Target, the bacterial iron-sulfur protein Ycf34 (the sequence may be one domain of it): MCICVDCRWVDRCQAYHAVERQHGVDHLSDVPDFEPRSPRIHVSVMDLPGGGAGIEWDVRACSSFTPDPGRWGRLRPGQAVPD
Starting antibody, heavy-chain (HC) and light-chain (LC) variable domains: VH: QVQLQESGAELVRPGASVKLSCKASGYTFTSYDMNWVKQRPGQGLEWIGNIDPDDGETNYNQKFKDKATLTVDKSSNTAYIQLSSPTSEDSAVYYCTRGEIIDIYWGQGTTLTVSA VL: DIQLTQSPALMSASPGEKVTMTCSASSSDGLLYWYQQKPRSSPKPWIYLFTNLQSGVPARFSGSGSGTSYSLTISSMEAEDAATYYCQQHYDYLSTFGGGTKLELK

Co-folded model of the target and the binder:
Amino acid sequence: MCICVDCRWVDRCQAYHAVERQHGVDHLSDVPDFEPRSPRIHVSVMDLPGGGAGIEWDVRACSSFTPDPGRWGRLRPGQAVPD
Amino acid sequence: QVQLQESGAELVRPGASVKLSCKASGYTFTSYDMNWVKQRPGQGLEWIGNIDPDDGETNYNQKFKDKATLTVDKSSNTAYIQLSSPTSEDSAVYYCTRGEIIDIYWGQGTTLTVSA
Amino acid sequence: DIQLTQSPALMSASPGEKVTMTCSASSSDGLLYWYQQKPRSSPKPWIYLFTNLQSGVPARFSGSGSGTSYSLTISSMEAEDAATYYCQQHYDYLSTFGGGTKLELK
Repeated sequence: MCICVDCRWVDRCQAYHAVERQHGVDHLSDVPDFEPRSPRIHVSVMDLPGGGAGIEWDVRACSSFTPDPGRWGRLRPGQAVPD
Repeated sequence: QVQLQESGAELVRPGASVKLSCKASGYTFTSYDMNWVKQRPGQGLEWIGNIDPDDGETNYNQKFKDKATLTVDKSSNTAYIQLSSPTSEDSAVYYCTRGEIIDIYWGQGTTLTVSA
Repeated sequence: DIQLTQSPALMSASPGEKVTMTCSASSSDGLLYWYQQKPRSSPKPWIYLFTNLQSGVPARFSGSGSGTSYSLTISSMEAEDAATYYCQQHYDYLSTFGGGTKLELK
């Protein structure tokens, strides 16, 4: 769902770093130093145990998107690309 | 350590040009957009606009498009806001803020008073 | 034009009460933030990207939302939580703030 996995910036991007945190995925980098311009997000709502509502979100478009298909997989060989 | 040091308080008469500054340190100045925010006494926050320090590209809140001009000086890591034809409605605290995604920092604010 | 409507504009809570304030956005595609401001101080980043607490923010705070309606919740009011809270949305190179919610200690 997140286009960032095919972006040249995926291992430096501040927006993707936040997506990793929100989804509980290991960070590609602890020090994201690239601020993307105008990321556009999609917000989904999830029911939490105990009756609260959680938010899940990902990046669907971004003005800084720079195509590098398969980049995430090359950085983490043998691991499934996060949804 | 990221710091945004804003210029000191200003007292100006209506119509006198004014330019406020925000000196950045502790990070790569051209890597983050700089934003400006207005707060009148006892009022809420209003976003004025932002500037990309790398190429000088600006985006403005339509309300401030004819009032404010944002610029940067890359050699001194300083962002500026210039207010045209100040009136009493421009009396406010002006903040600079760095960042739009994570790691957001605010300056201490500059009080501008426009008085007859 | 991005619009953010905060409600209520003013509220009070006693120590220990649950506090919830809301921020309604005109766009669901934007990034949402919350700030805390006390008198004579600059706004402090409080919650970033919908739900993430800034470093140093007490765990009694949380952010939530659905669609275009977002909330800041304090599970148990403390005296130091009395402040004005603002939401902010970034969307399409632009940004806007809500009108603020002033939270007073009852």

Residues are numbered sequentially along each chain as shown, not by an antibody numbering scheme.

The site combines three surfaces. A helix contributes target Q14, A15, H17, A18 and R21. A loop carries target E35, P36, R37 and S38, with P32, D33 and S63 nearby. Strands supply R40 beside a greasy patch of I41, V43, I55 and W57. In the starting model, HC covers the helix and the loop: HC I101 lies against Q14, A15, E35, P36 and P39, while HC D52 and HC E57 form salt bridges with R37. LC covers the strands: LC L31, LC L49 and LC F50 sit on the greasy patch, and LC D92 pairs with R40.

Both the structures and the outcomes described here were computed from models of the antibody and target together; none was measured.

Trial 1: LC L31→I

This mutation in the first LC loop, CDR-L1, swapped one greasy side chain for another of the same size but different shape. Predicted binding was far weaker, so the starting design stayed the current lead. LC L31 had rested on target I41; with isoleucine, the model no longer placed the antibody reliably. Both residues are hydrophobic, so greasiness alone cannot explain the loss. The spot may be sensitive to side-chain shape.

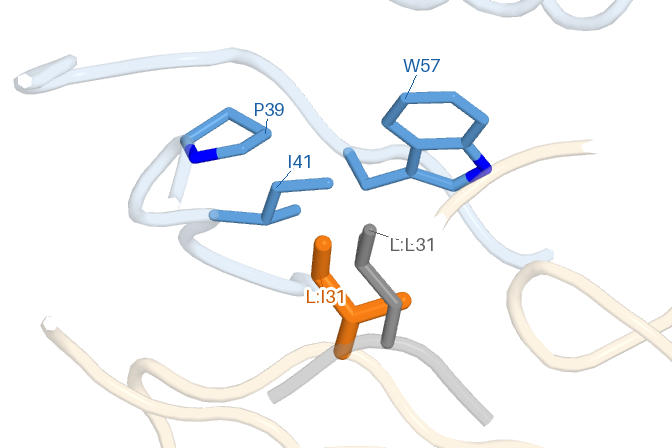
LC L31→I, with the old side chain in gray, the new one in orange and target P39, I41 and W57 in blue. These views use one predicted model apiece and draw its polar contacts as dashes; the text counts only contacts that most of the models share.

Trial 2: HC Y32→H + LC D29→F

One mutation fell in CDR-H1, over the target's helix and loop, and the other in CDR-L1, beside the strands. The pair was strongly disfavored by the calculation and was dropped. HC Y32 had hydrogen-bonded to target Q14 and lain against E35, while LC D29 had paired backbone to backbone with I41. Neither replacement had a dependable position in the new model. Histidine is smaller than tyrosine, and phenylalanine gives up aspartate's charge, but the trial cannot say which change did the harm.

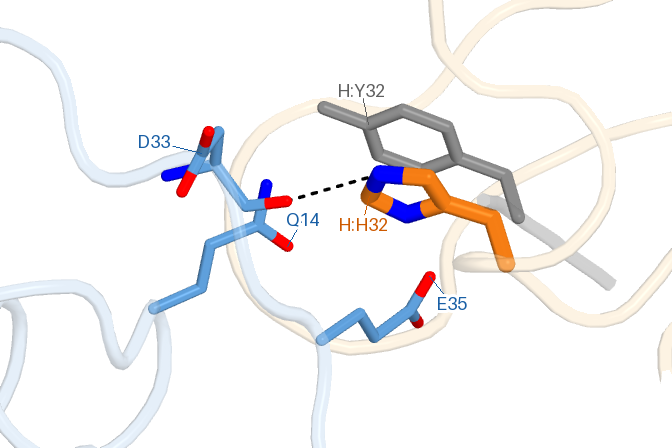
HC Y32→H, shown with target Q14, D33 and E35.

Trial 3: HC E57→D

This CDR-H2 mutation shortened an acidic side chain facing target R37. Predicted affinity was essentially unchanged, and the current lead was kept. HC E57 had formed a salt bridge with R37, and HC D57 formed one too. The likely reason is simple: the negative charge was preserved, and the shorter side chain could still reach the arginine.

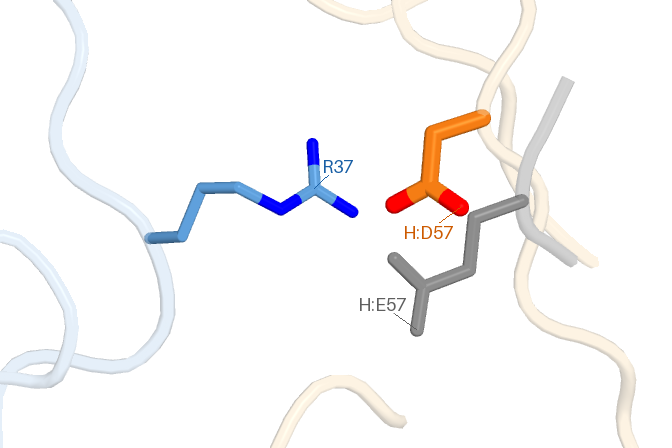
HC E57→D, shown with target R37.

Trial 4: HC G99→T + LC D92→N

The first mutation added a side chain in CDR-H3, where HC G99 only grazed target E35. The second removed a charge in CDR-L3, where LC D92 faced target R40. Together they were expected to reduce affinity greatly, and neither was carried forward. The salt bridge between LC D92 and R40 was the more substantial contact at stake, and asparagine, being neutral, cannot replace it. Still, the pose itself became unreliable, and the added bulk at HC 99 may have contributed.

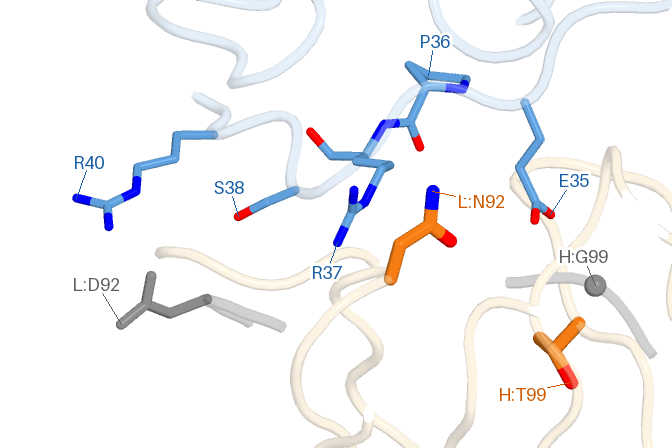
LC D92→N and HC G99→T, laid onto the earlier design's pose, with target E35, P36, R37, S38 and R40.

Trial 5: HC E100→Y

This CDR-H3 mutation replaced an acid near target E35 with a large aromatic residue. The calculation saw no real difference, so the current lead did not change. HC E100 had held E35 through its backbone, and HC Y100 kept that hydrogen bond. The tyrosine also lay against E35 and hydrogen-bonded to the backbone of P36 and R37, while HC D55 gained a salt bridge with R37. These extra contacts brought no predicted benefit, and the model does not show why.

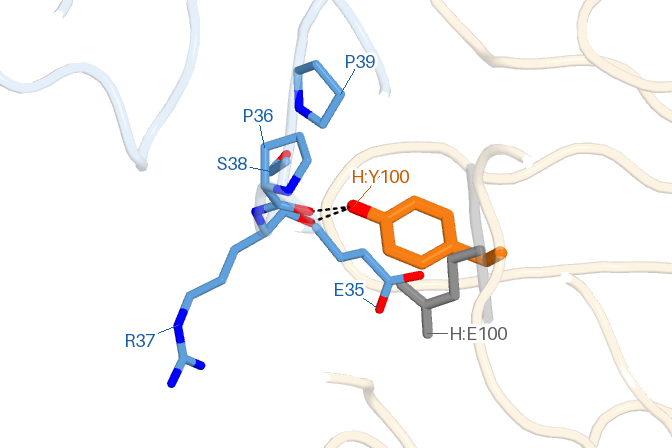
HC E100→Y, shown with target E35, P36, R37, S38 and P39.

Trial 6: LC F50→H

Here the mutation struck CDR-L2 at the center of the greasy patch. Predicted binding fell sharply, and phenylalanine was retained. LC F50 had covered target I41, V43, I55 and W57 at once; the histidine variant had no trustworthy pose. Histidine is smaller and more polar, a poor exchange in surroundings this hydrophobic.

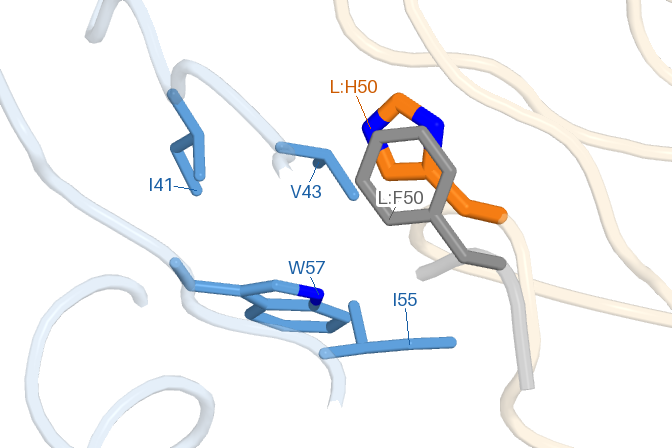
LC F50→H, shown with target I41, V43, I55 and W57.

Trial 7: LC D29→E + LC F50→Y

The first mutation lengthened an acid in CDR-L1; the second added a hydroxyl group to the central aromatic ring in CDR-L2. Predicted affinity held about level, and the current lead stood. LC E29 kept the backbone pairing with target I41 and added a salt bridge with R40. LC Y50 still covered I41, V43 and W57 but lost I55, as did LC Y70 nearby. A gain in charge pairing may have offset a loss of greasy contact, though the two effects were not separated.

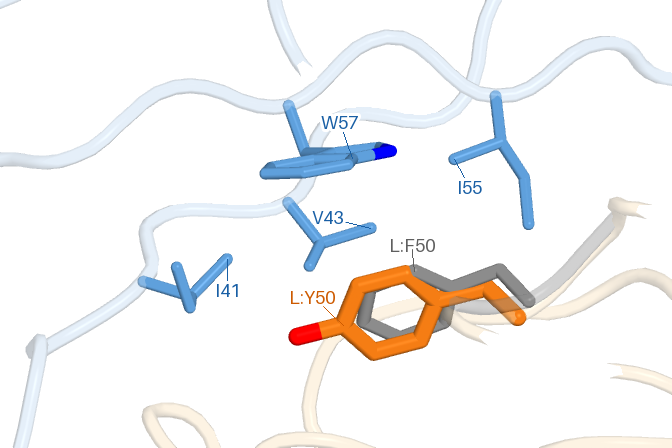
LC F50→Y, shown with target I41, V43, I55 and W57.

Trial 8: LC G30→F

In this trial a large aromatic side chain replaced the hydrogen of a glycine in CDR-L1, at the edge of the strands. Predicted binding was stronger, and LC F30 was carried forward in a new current lead. The phenylalanine itself touched target I41 only lightly, just as the glycine had. The visible change was next door: LC D29 gave up its backbone pairing with I41, while its side chain hydrogen-bonded to H42 and to the backbone of V43. LC T51 lost its contact with I55. The bulk at position 30 may have helped by resettling the loop, but that is an inference.

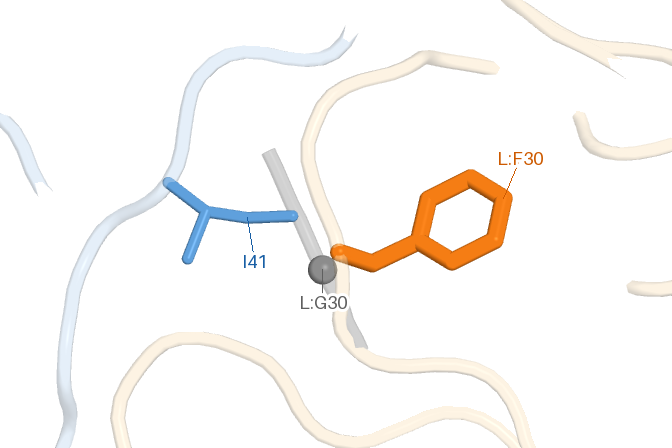
LC G30→F, shown with target I41.

Trial 9: LC L31→W

This mutation returned to the leucine over target I41, this time putting in a much larger aromatic side chain. The calculation disfavored it heavily, and LC L31 stayed. As with isoleucine, the model lost any convincing placement of the antibody. Tryptophan is hydrophobic but probably too bulky here, which fits the idea that this position is particular about shape as well as greasiness.

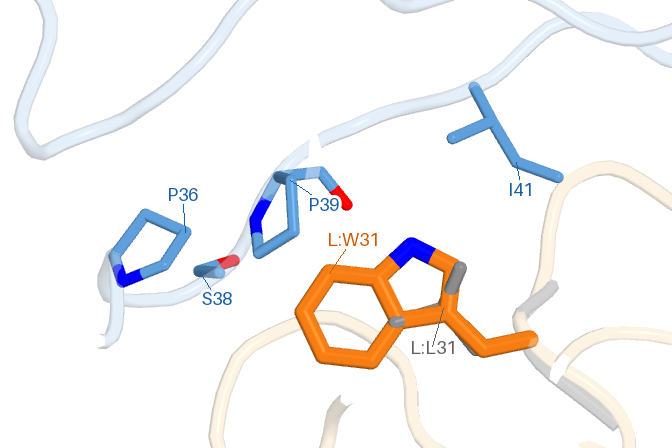
LC L31→W, laid onto the earlier design's pose, with target P36, S38, P39 and I41.

Trial 10: HC D52→S

A small, neutral side chain took the place of an acid in CDR-H2, opposite target R37. The mutation was expected to enhance affinity, and it joined the current lead. HC D52 had paired with R37 and lain against it, whereas HC S52 made only slight contact. Meanwhile HC E57 formed a salt bridge with the same arginine. R37 apparently did not need an acid at position 52 when another could serve it.

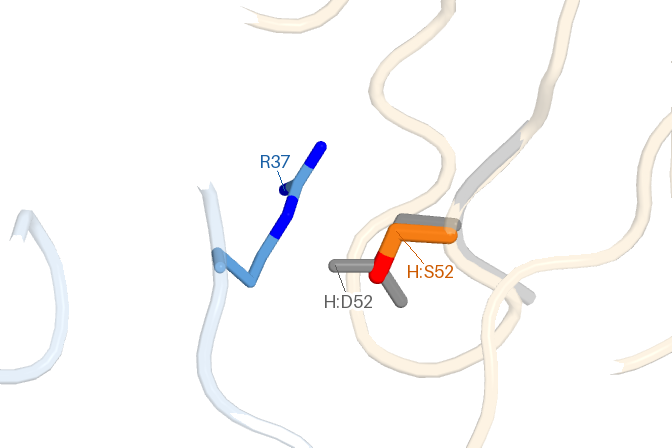
HC D52→S, shown with target R37.

Trial 11: LC L49→N

This CDR-L2 mutation put a polar side chain where leucine had rested on target W57. Predicted affinity dropped steeply, and the mutation was discarded. The asparagine variant gave no dependable pose. Leucine suits the broad, greasy face of a tryptophan; asparagine, similar in size but polar, probably does not.

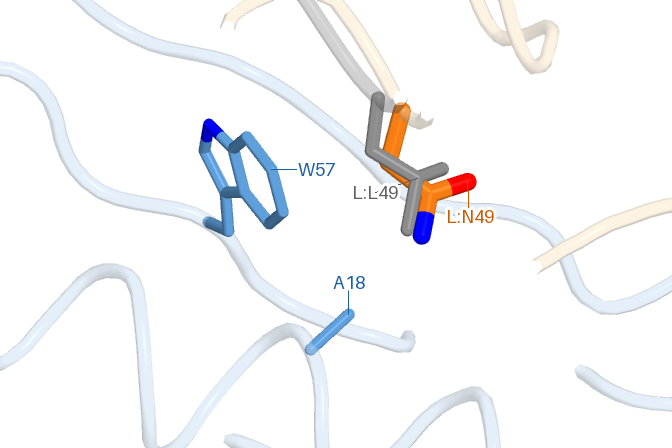
LC L49→N, shown with target A18 and W57.

Trial 12: LC F50→S

The central aromatic residue of CDR-L2 was tested again, now cut down to a small polar one. The result was much weaker predicted binding, and the current lead was unchanged. LC F50 was still covering target I41, V43, I55 and W57, and serine is too small to do the same. The model could not place this variant reliably either. Serine and histidine both failed here, while tyrosine, tested alongside LC D29→E, was tolerated.

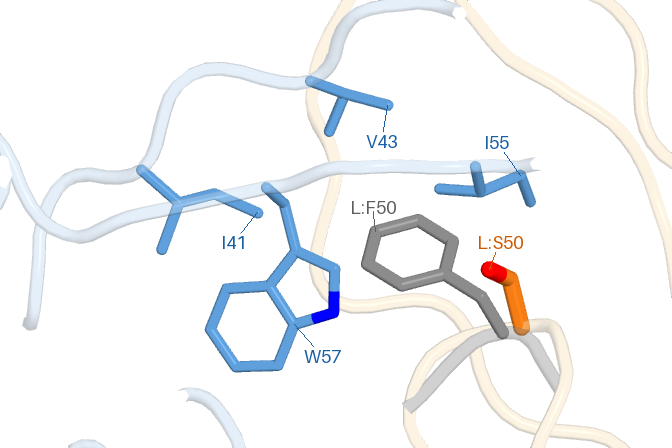
LC F50→S, laid onto the earlier design's pose, with target I41, V43, I55 and W57.

Trial 13: LC Y93→N

This CDR-L3 mutation replaced a tyrosine that reached across the target's loops with a smaller polar residue. Predicted binding was far weaker, so the tyrosine remained. LC Y93 had lain against target R37 and S38 and hydrogen-bonded to S63; LC N93 merely brushed R37 and S38. On the other chain, HC D103 lost its hydrogen bond to Q14, although HC Y32 gained contact with that residue. Asparagine probably lacks the size to replace what tyrosine did.

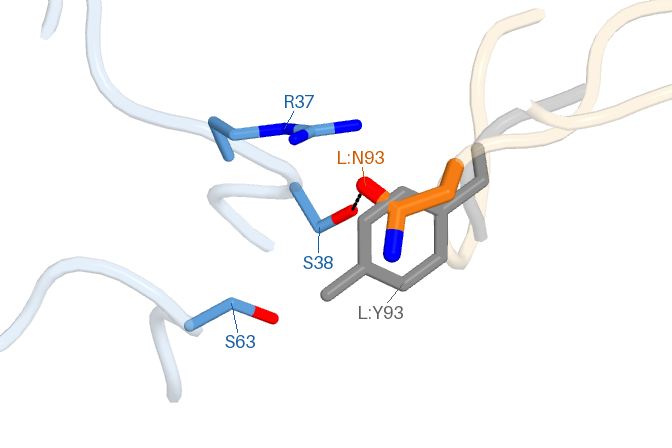
LC Y93→N, shown with target R37, S38 and S63.

Trial 14: HC D33→Y + HC I102→E

One mutation exchanged an acid for an aromatic residue in CDR-H1; the other exchanged a greasy residue for an acid in CDR-H3. The pair was favored by the calculation, and both were carried forward. HC D33 had hydrogen-bonded to target E35 through its backbone while holding its negative charge close to that glutamate. HC Y33 kept the bond, removed the like charge and lay against R37. HC I102 had only rested on Q14, but HC E102 also hydrogen-bonded to H17 and formed a salt bridge with R21. HC Y32 lost its hydrogen bond to Q14. Better charge matching is a reasonable explanation, but the mutations were not tested apart.

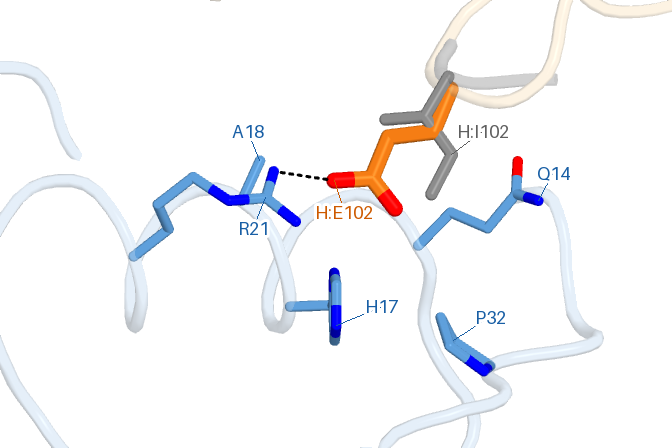
HC I102→E, shown with target Q14, H17, A18, R21 and P32.

Trial 15: HC Y32→L + LC D92→N

The first mutation removed an aromatic ring in CDR-H1, and the second again neutralized the acid facing target R40. Predicted affinity fell by a wide margin, and neither was kept. HC L32 still lay against E35, as the tyrosine had. LC N92 lost the salt bridge with R40 and gained only a backbone hydrogen bond to S38. HC E102 also lost its contacts with Q14. The missing charge pair is the plainest candidate for the loss, but the tyrosine's removal cannot be cleared.

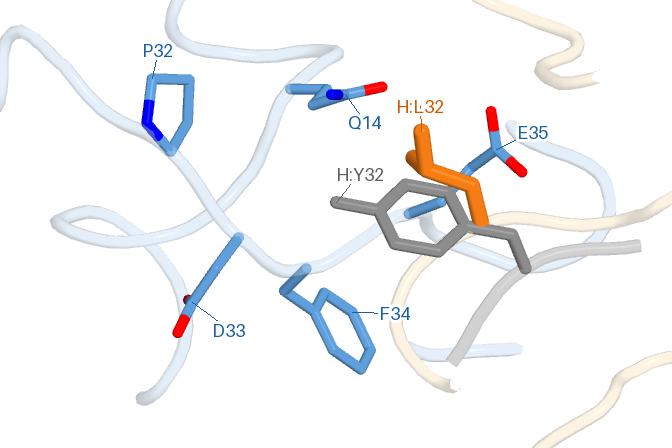
HC Y32→L, shown with target Q14, P32, D33, F34 and E35.

The overall best design

The best design was the one from trial 14, carrying LC G30→F, HC D52→S, HC D33→Y and HC I102→E. Its predicted binding was far stronger than that of the starting antibody.

Final design, HC and LC variable domains: VH: QVQLQESGAELVRPGASVKLSCKASGYTFTSYYMNWVKQRPGQGLEWIGNISPDDGETNYNQKFKDKATLTVDKSSNTAYIQLSSPTSEDSAVYYCTRGEIEDIYWGQGTTLTVSA VL: DIQLTQSPALMSASPGEKVTMTCSASSSDFLLYWYQQKPRSSPKPWIYLFTNLQSGVPARFSGSGSGTSYSLTISSMEAEDAATYYCQQHYDYLSTFGGGTKLELK

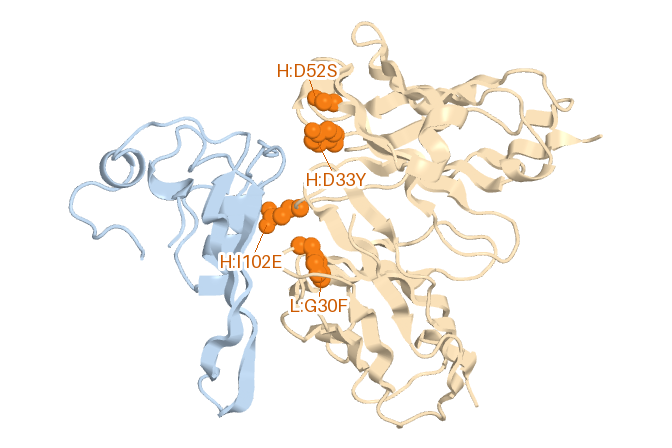
The whole final complex, with the target in pale blue, the antibody in pale orange and the side chains that differ from the start as orange spheres.

What this target wants from a binder

The predictions favor a greasy LC surface against the strands. Position 50 wants a large, hydrophobic aromatic residue over target I41, V43, I55 and W57: phenylalanine served best, tyrosine was tolerated in a pair, and histidine and serine failed. Leucine was favored at LC 49, over W57, and at LC 31, over I41, where even isoleucine and tryptophan were rejected. Tyrosine at LC 93 was preferred to asparagine.

Around this patch, the target's arginines favor acids. LC D92 faces R40, and both pairs that neutralized it did badly, though it was never tested alone. HC E102 reaches R21. R37 is more forgiving: it accepted aspartate or glutamate at HC 57, and serine at HC 52 was an improvement.

Target E35 calls for the opposite care. The predictions are consistent with keeping negative charge off HC 33, where tyrosine was part of a favorable pair, while HC 100, which holds E35 through its backbone, accepted either glutamate or tyrosine. Tyrosine at HC 32 looks worth keeping, but both of its replacements were tested with a second mutation. Phenylalanine at LC 30 was favored despite touching little itself, a reminder that contacts alone do not explain every predicted gain.